# Design review: a nanobody against a DUF1499 domain-containing protein

The target is a bacterial DUF1499 domain-containing protein.

Target sequence: MRTRRLPDCPRTPNCVSSQASDPRQHVPPLELTGPTEGAMNRVSKIVLSLPGARLVSATDTYLHARVSTRWLRFVDDLELLLDPEAGLIHVRSASRVGRWDLGANRRRVETLRRKLEV

Starting nanobody, numbered sequentially along the chain: QVQLVESGGGSVQAGGSLRLSCAASGSISSFNEVGWYRQAPGKQRELVAAIINRDFKLYADFVKGRFTISRDNAKNTVYLQMNSLKPEDTAVYYCKAQKDDAADYYDDYDYWGQGTQVTVSS

Computed backbone of the complex, before any changes:
């Protein structure tokens, strides 16, 4: 049986998740629009449009990408879990190292939200 | 450490077919992406098709069912079957393999072939 959960956020301020119980780490899930068929293909192309993004793994419902910043050499993990029956995409965006992200992970989720609405 | 050699390019009339092959000098089964990109003169390199991890296939919108990516892990080879070719498909086609190395983000994780020319005349 497969779980419908992304990994929990650590206790650091450099992680946001739509499944986090701590309001300081919580973001609303993204909306999944369009037909269920090909949904991950569409989502993957939008993720690849983020500067510095590369795909690590993907299935029809799960996507793991890494997003790097050229200037700061930070790498963030971006994970999406599609729930087509609910019309939602659960999201987790977290820095791999350090404790602080200056809001980068939350901003990345909001950027994705806007790109997915178009 | 891994070398990629493309073959199968050439000239073809619109509506025709070509099959590209990319032979790898090492195992491709452990790579998180293997695939094909293309670049037409004056344009940026763009995704055509990729296999992510084991078997998730991703195609660019312009493919519209005309191309099929596949791989044979025993032969360390990636294929692109290209059908119903259009003049717009004219480009250099590059094979790509990507290995995710979390320890070194500034090393070249991407291995690229030298490219093979595909020319589609109307």

All structures here are computed, and every effect on binding is a prediction drawn from the modelled interface, not a measurement.

## Round 1: L58Q/A102V/Y106G

In the starting nanobody, CDR2 residue L58 rests on the target's helical N41, S44 and K45. In CDR3, the A102 backbone hydrogen-bonds to target R96, and Y106 lies against target R73. The variant is predicted to bind far more weakly, so the start is retained. No reliable pose emerges. A polar glutamine may pack poorly on the helix, and glycine removes an aromatic contact, but the three effects cannot be separated.

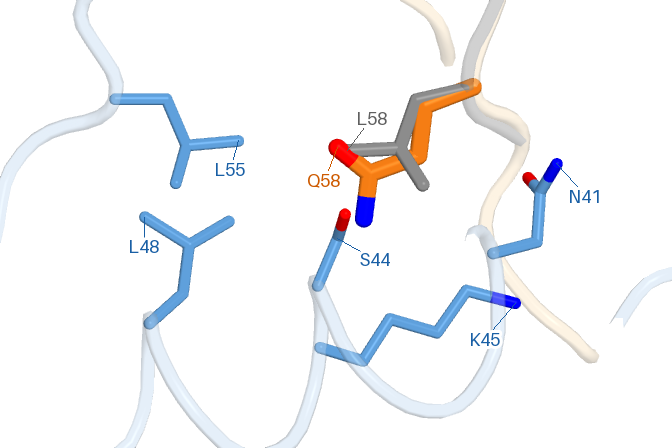
L58Q overlaid on the earlier pose near target N41, S44 and K45, with the old side chain gray, the new one orange and target residues blue. These views use one predicted model apiece and draw its polar contacts as dashes; the text follows the consensus of the predictions, so the two can differ.

## Round 2: Y105A

Y105 in CDR3 leans on target R96. With alanine, predicted binding is essentially unchanged, and the start remains the best design so far. A105 still reaches R96, while binder I52 loses contact with target A58. The aromatic ring appears dispensable.

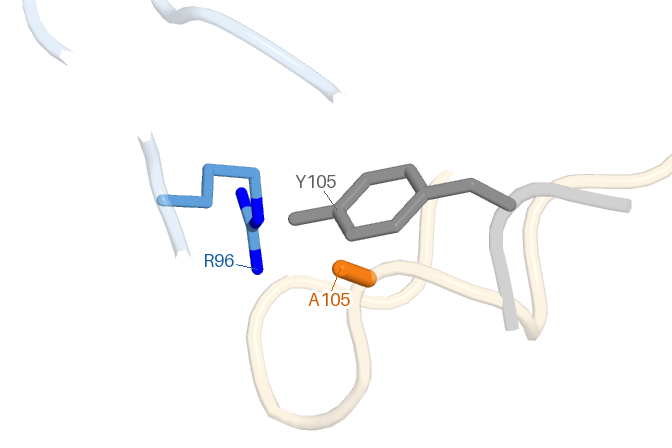
Y105A beside target R96, with the old binder overlaid on the new pose.

## Round 3: I52V/Y105L/Y106Q

I52 in CDR2 covers the target's strand residues L55, S57 and A58, while Y105 and Y106 meet target R96 and R73, respectively. This combination is predicted to bind much more weakly and is dropped. It cannot be placed with confidence. Since position 105 tolerates alanine, suspicion falls more on the shortened side chain at 52 or the lost ring at 106.

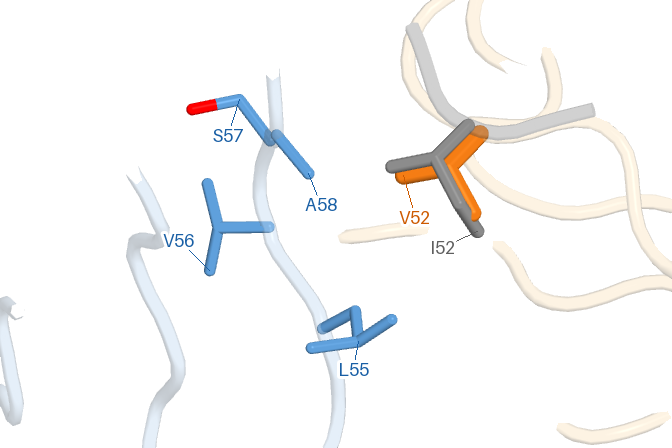
I52V beside target L55, V56, S57 and A58.

## Round 4: L58Y/Q98S/D100Q

Binder L58 sits on the target helix. In CDR3, Q98 lies against target R54 and hydrogen-bonds to both it and the target's L55 backbone, while D100 touches target V56 and forms a salt bridge with target R66. The mutant is predicted to bind far more weakly and is discarded. Its pose is uncertain, leaving crowding at 58, lost reach at 98 and lost charge at 100 all possible.

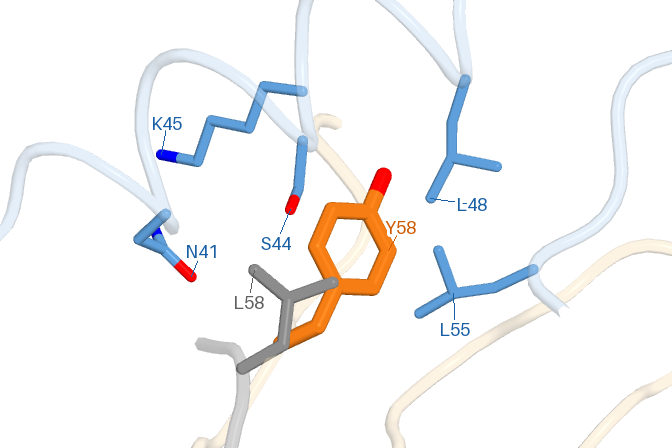
L58Y near target N41, S44 and K45.

## Round 5: Q98R

Binder Q98, which hydrogen-bonds to target R54 and the L55 backbone, now changes alone. The nanobody is predicted to bind more tightly and becomes the best design so far. R98 keeps the backbone bond and the packing against R54, despite bringing two positive charges together. Binder Y106 gains target V75, while I52 loses target A58 and D100 loses target V56. Nearby binder aspartates may offset the repulsion, but the contacts do not clearly explain the gain.

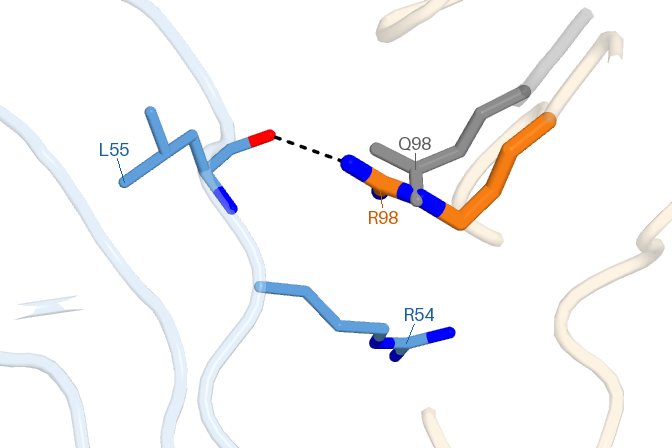
Q98R beside target R54 and L55.

## Round 6: I52P

In the Q98R design, binder I52 contacts target L55 and S57. With proline there, it is predicted to bind far more weakly, so isoleucine stays. The variant has no dependable pose. Proline lacks a backbone NH and restricts the chain, so it may distort CDR2 as well as reduce nonpolar packing.

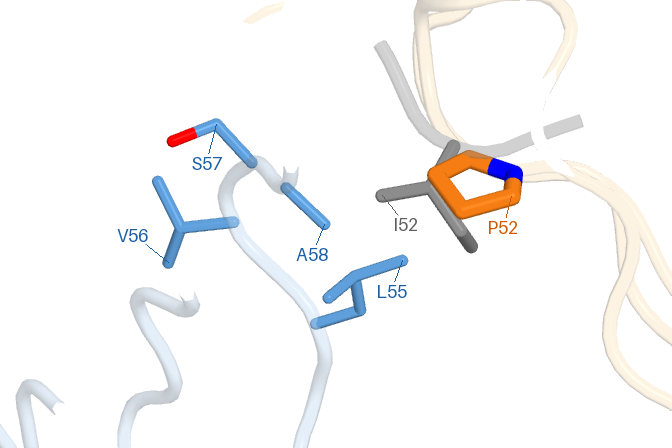
I52P alongside target residues L55 to A58.

## Round 7: D101W

D101 in CDR3 only grazes target R66. The tryptophan variant is predicted to bind much more weakly and is set aside. W101 finds no stable partner. The binder's A103 backbone gains a hydrogen bond to target R96, but N32 in CDR1 and Y106 lose theirs to the target backbone at V56 and R73, and binder F56 leaves target N41. The bulky ring may disturb the loop and shift neighbouring contacts.

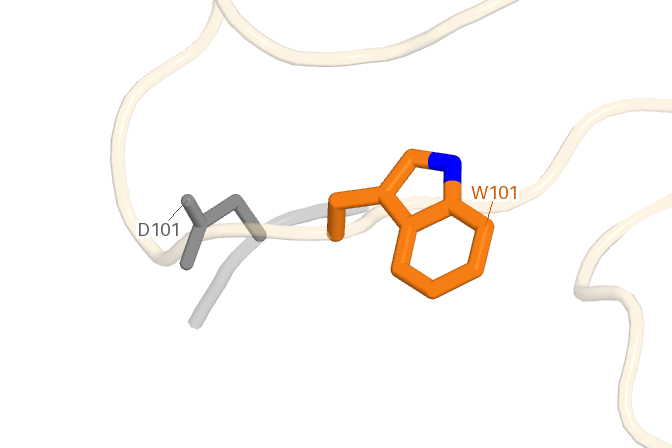
D101W, with no target residue near enough to draw.

## Round 8: D100W

In the best design so far, binder D100 forms a salt bridge with target R54. Tryptophan yields a nanobody predicted to bind far more weakly, and aspartate is kept. W100 settles against target V56, but binder N32 loses its bond to that residue's backbone and F56 loses target N41. Nonpolar packing seems a poor substitute for a negative charge among arginines.

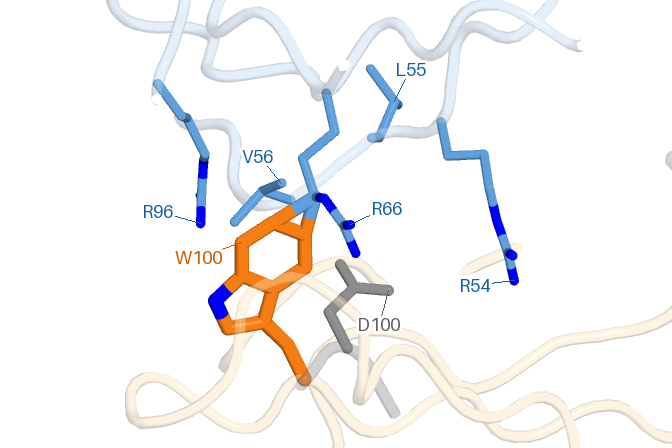
D100W among target R54, V56, R66 and R96.

## Round 9: R98E/D101N/A103G

Binder R98 contacts target R54 and the L55 backbone, D101 brushes target R66, and A103 has no consistent partner. Predicted to bind much more weakly, this variant is not carried forward. No trustworthy pose is available to explain why. Glutamate looks complementary to R54, but may be unable to replace arginine's backbone hydrogen bond; the other mutations could also contribute.

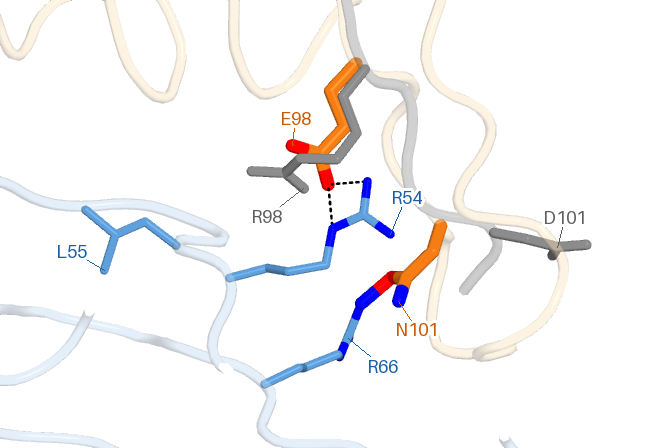
R98E and D101N near target R54, L55 and R66.

## Round 10: F56L

F56 in CDR2 spans the target's helical M40 and N41, strand residue A58 and loop residue T59. With leucine, the design is predicted to bind far more weakly, so F56 remains. The pose becomes unreliable. Because leucine is also hydrophobic, this patch probably needs the size or flat face of the ring.

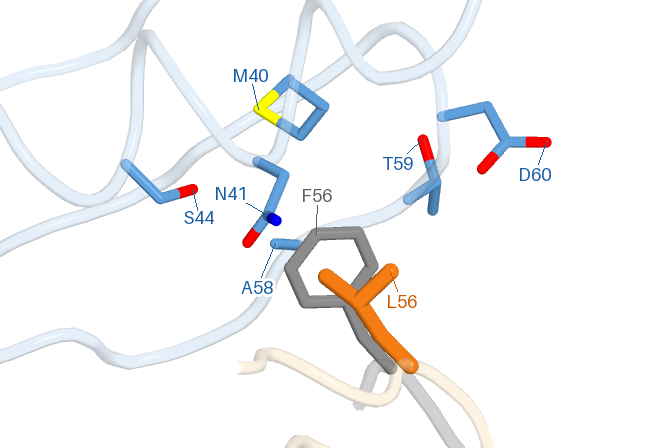
F56L near target M40, N41, A58 and T59.

## Round 11: N53G

N53 in CDR2 rests against target S57. The glycine variant is predicted to bind more tightly, making N53G/Q98R the best design so far. G53 only skims target V56, while binder N32 gains packing against that valine. Removing the side chain may let the loop relax and neighbouring residues approach the target strand.

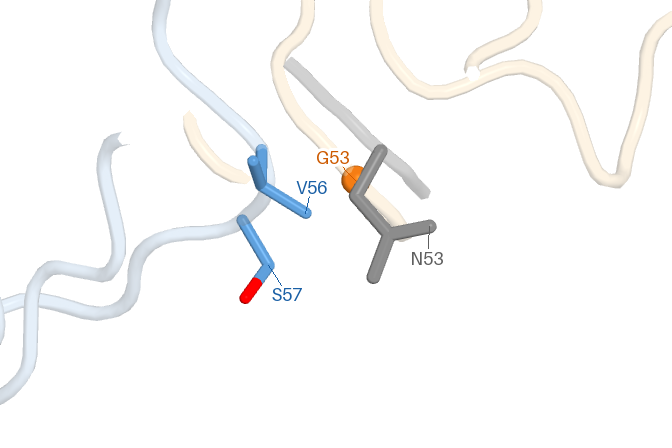
N53G beside target V56 and S57.

## Round 12: D101S

Binder D101 now has no persistent target contact. Serine leaves predicted binding about level and is not adopted. S101 lightly touches target R66 and binder D104 gains target V97, while Y105 and Y106 lose target V75 and R73, respectively. Taken with D101W, this suggests that bulk matters more than charge here.

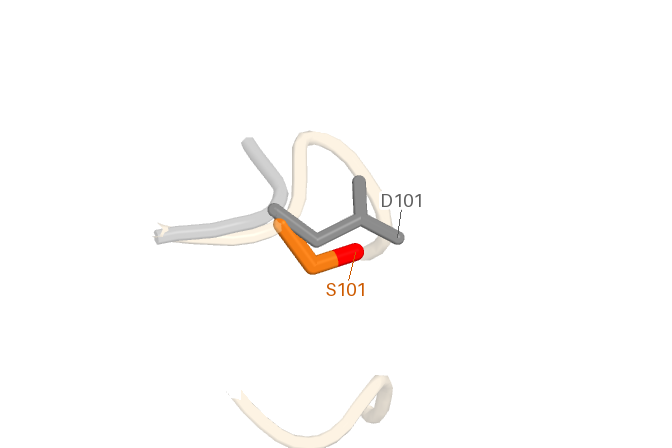
D101S, with no target residue within drawing range.

## Round 13: Y105F

Binder Y105 now hydrogen-bonds to target R66 and lies against both it and target V75. The phenylalanine version is predicted to bind about as tightly, and tyrosine stays. F105 loses the hydrogen bond, keeps both packing contacts and adds target R96. As with Y105A, this side chain seems to matter little.

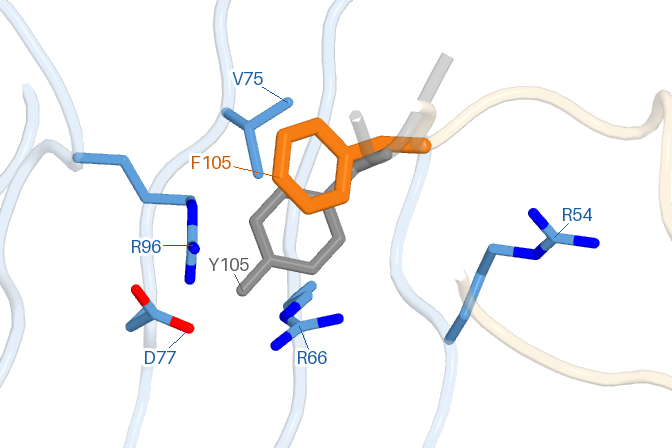
Y105F among target R66, V75 and R96.

## Round 14: G53Y/F56Y/Y59Q

In CDR2, G53 grazes target V56, F56 covers target M40, N41, A58 and T59, and the Y59 backbone hydrogen-bonds to target K45. The triple mutant is predicted to bind far more weakly and is dropped. Its placement is unresolved. Bulk at 53 or a hydroxyl at 56 could spoil a close fit, though neither is tested alone.

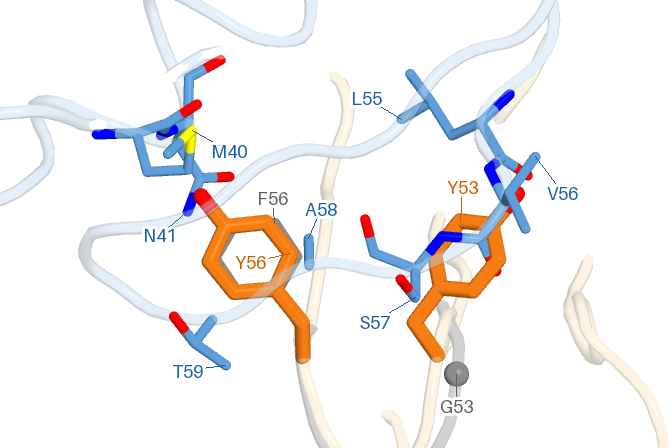
F56Y and G53Y overlaid on the earlier pose near target M40, N41 and L55 to T59.

## Round 15: R98Q/A103G/D108A

Binder R98 lies against target R54 and bonds to the L55 backbone, A103 lacks a steady contact, and D108 forms a salt bridge with the same arginine. The variant is predicted to bind more tightly and becomes the best design so far, keeping N53G and restoring the original Q98.

Q98 and A108 both rest on target R54, and G103 brushes target R96. Binder N32 moves its hydrogen bond from the target's V56 backbone to L55, while F56 loses target N41 and Y105 loses target V75. Removing R98 and D108 together preserves net charge, and glycine may ease the loop's turn, but no single mutation can be credited.

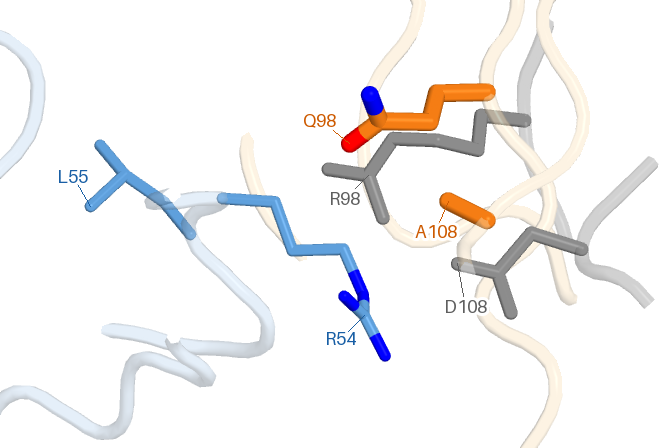
R98Q and D108A beside target R54 and L55.

## Round 16: I52W/F56E/D104F

Binder I52 contacts target L55 and S57, F56 covers target M40, A58 and T59, and D104 skims target R73, R96 and V97. This set is predicted to bind much more weakly and is discarded. There is no convincing pose. Losing the ring at 56 could suffice, given F56L, and the larger residues at 52 and 104 may add crowding.

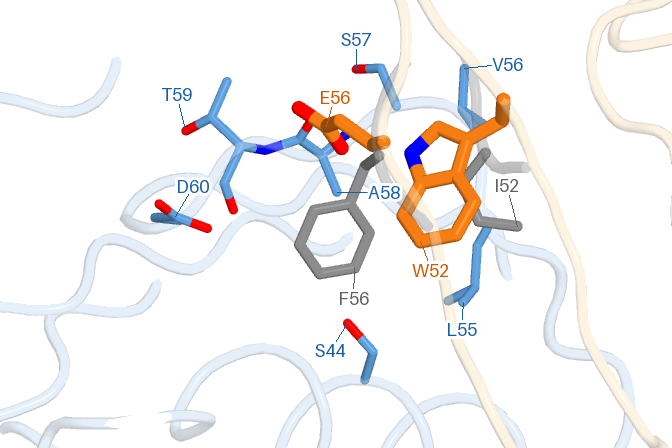
I52W and F56E overlaid on the earlier pose near target S44 and L55 to D60.

## Round 17: G53T/Y105S/Y106R

Binder G53 lightly touches target V56 and S57, Y105 now has no stable partner, and Y106 grazes target R54, R73 and V75. The resulting nanobody is predicted to bind far more weakly and is not kept.

T53 meets target S57 and hydrogen-bonds to the target's A58 backbone. S105 bonds to target R96 and, through its backbone, to target R54, while R106 hardly reaches target R73. Binder F56 regains target N41, but Y59 loses its backbone bond there. Giving up glycine's flexibility or adding positive charge near arginines may outweigh the new bonds.

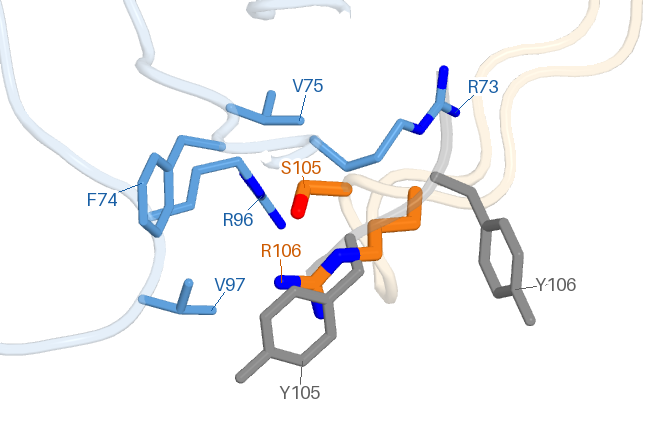
Y106R and Y105S near target R73, V75 and R96.

## Round 18: Q98P/D104E/D107P

In CDR3, Q98 rests on target R54, D104 brushes target R73, R96 and V97, and D107 hydrogen-bonds to target S68. Together the mutations give a design predicted to bind much more weakly, and none is adopted.

P98 still meets R54, E104 gains a salt bridge and backbone bond to R96, and P107 contacts S68 and R73 without the hydrogen bond. Binder E33 and L47 pick up target L55 and L48. Meanwhile, binder N32 shifts its bond from target L55 to V56 and loses its packing, and Y59 loses target N41. Two prolines may stiffen CDR3 enough to reseat the nanobody.

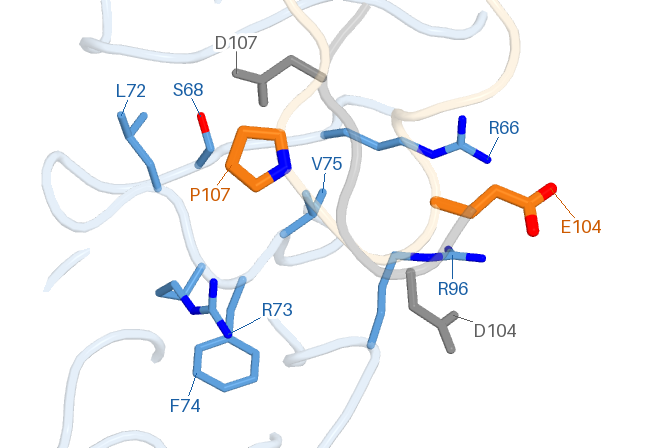
D107P and D104E near target S68, R73 and R96.

## Round 19: K57D/Y59F/D107N

The binder's K57 backbone hydrogen-bonds to target N41, its Y59 backbone to target N41 and K45, and D107 to target S68. The variant is predicted to bind far more weakly, leaving the best design so far in place.

D57 keeps its bond, F59 keeps only the one to K45, and N107 merely grazes target R54. Binder Y105 gains target R96, but A102 loses its bond there, N32 its bond to target L55, and D100 its packing against target R66. The losses suggest a broad shift that cannot be traced to one mutation.

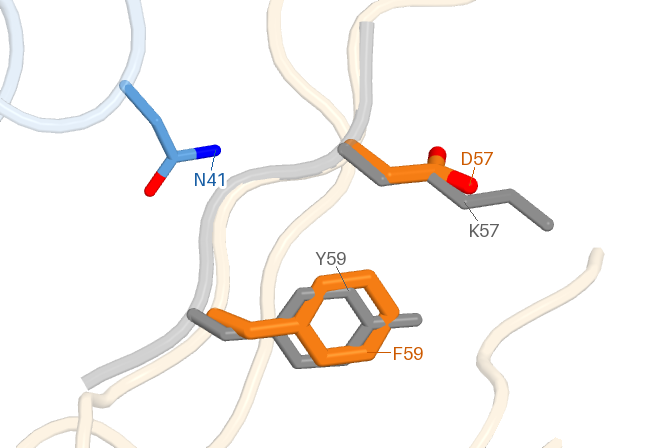
Y59F and K57D beside target N41.

## The overall best design

The best design comes from round 15 and differs from the start by N53G/A103G/D108A. It is predicted to bind far more tightly than the starting nanobody, with a confidently modelled interface.

Final sequence: QVQLVESGGGSVQAGGSLRLSCAASGSISSFNEVGWYRQAPGKQRELVAAIIGRDFKLYADFVKGRFTISRDNAKNTVYLQMNSLKPEDTAVYYCKAQKDDAGDYYDAYDYWGQGTQVTVSS

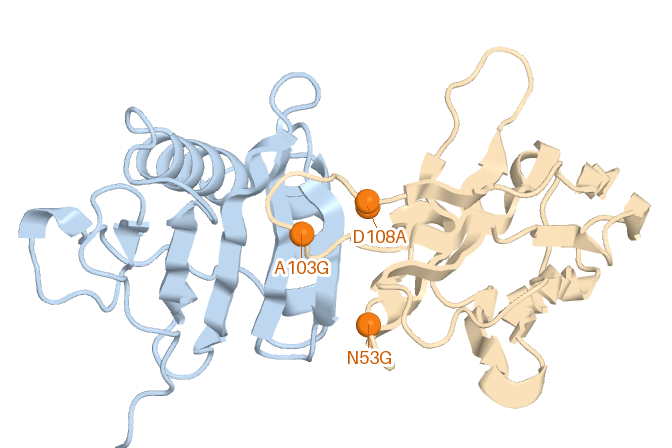
The final complex, with the target pale blue, the binder pale orange and side chains that differ from the start as orange spheres.

## What this target wants from a binder

The predictions favor a closely fitting, largely nonpolar CDR2: isoleucine at 52 against target L55 and S57, glycine at 53, and phenylalanine at 56 over target M40, A58 and T59. Single mutations support each choice. The target helix at N41 and K45 is held by binder L58, backbone bonds from K57 and Y59, and a salt bridge from framework D61 to K45. Binder N32 secures the target strand at L55 and V56. These supporting residues are not tested individually.

In CDR3, the predictions favor aspartate at 100, paired with target R54 and R66. Binder Q98 and A108 also rest on R54, although arginine at 98 is preferred in the starting background. The binder's A102 backbone and D107 supply hydrogen bonds to target R96 and S68. Serine at 101 and alanine or phenylalanine at 105 are tolerated in the backgrounds tried.

The models argue against proline at 52, leucine at 56, and tryptophan at 100 or 101. Combinations that enlarge position 53, replace L58, Y106 or D107, or put prolines in CDR3 also fare poorly, though individual blame is uncertain. New contacts alone do not ensure tighter predicted binding, especially when established ones are displaced.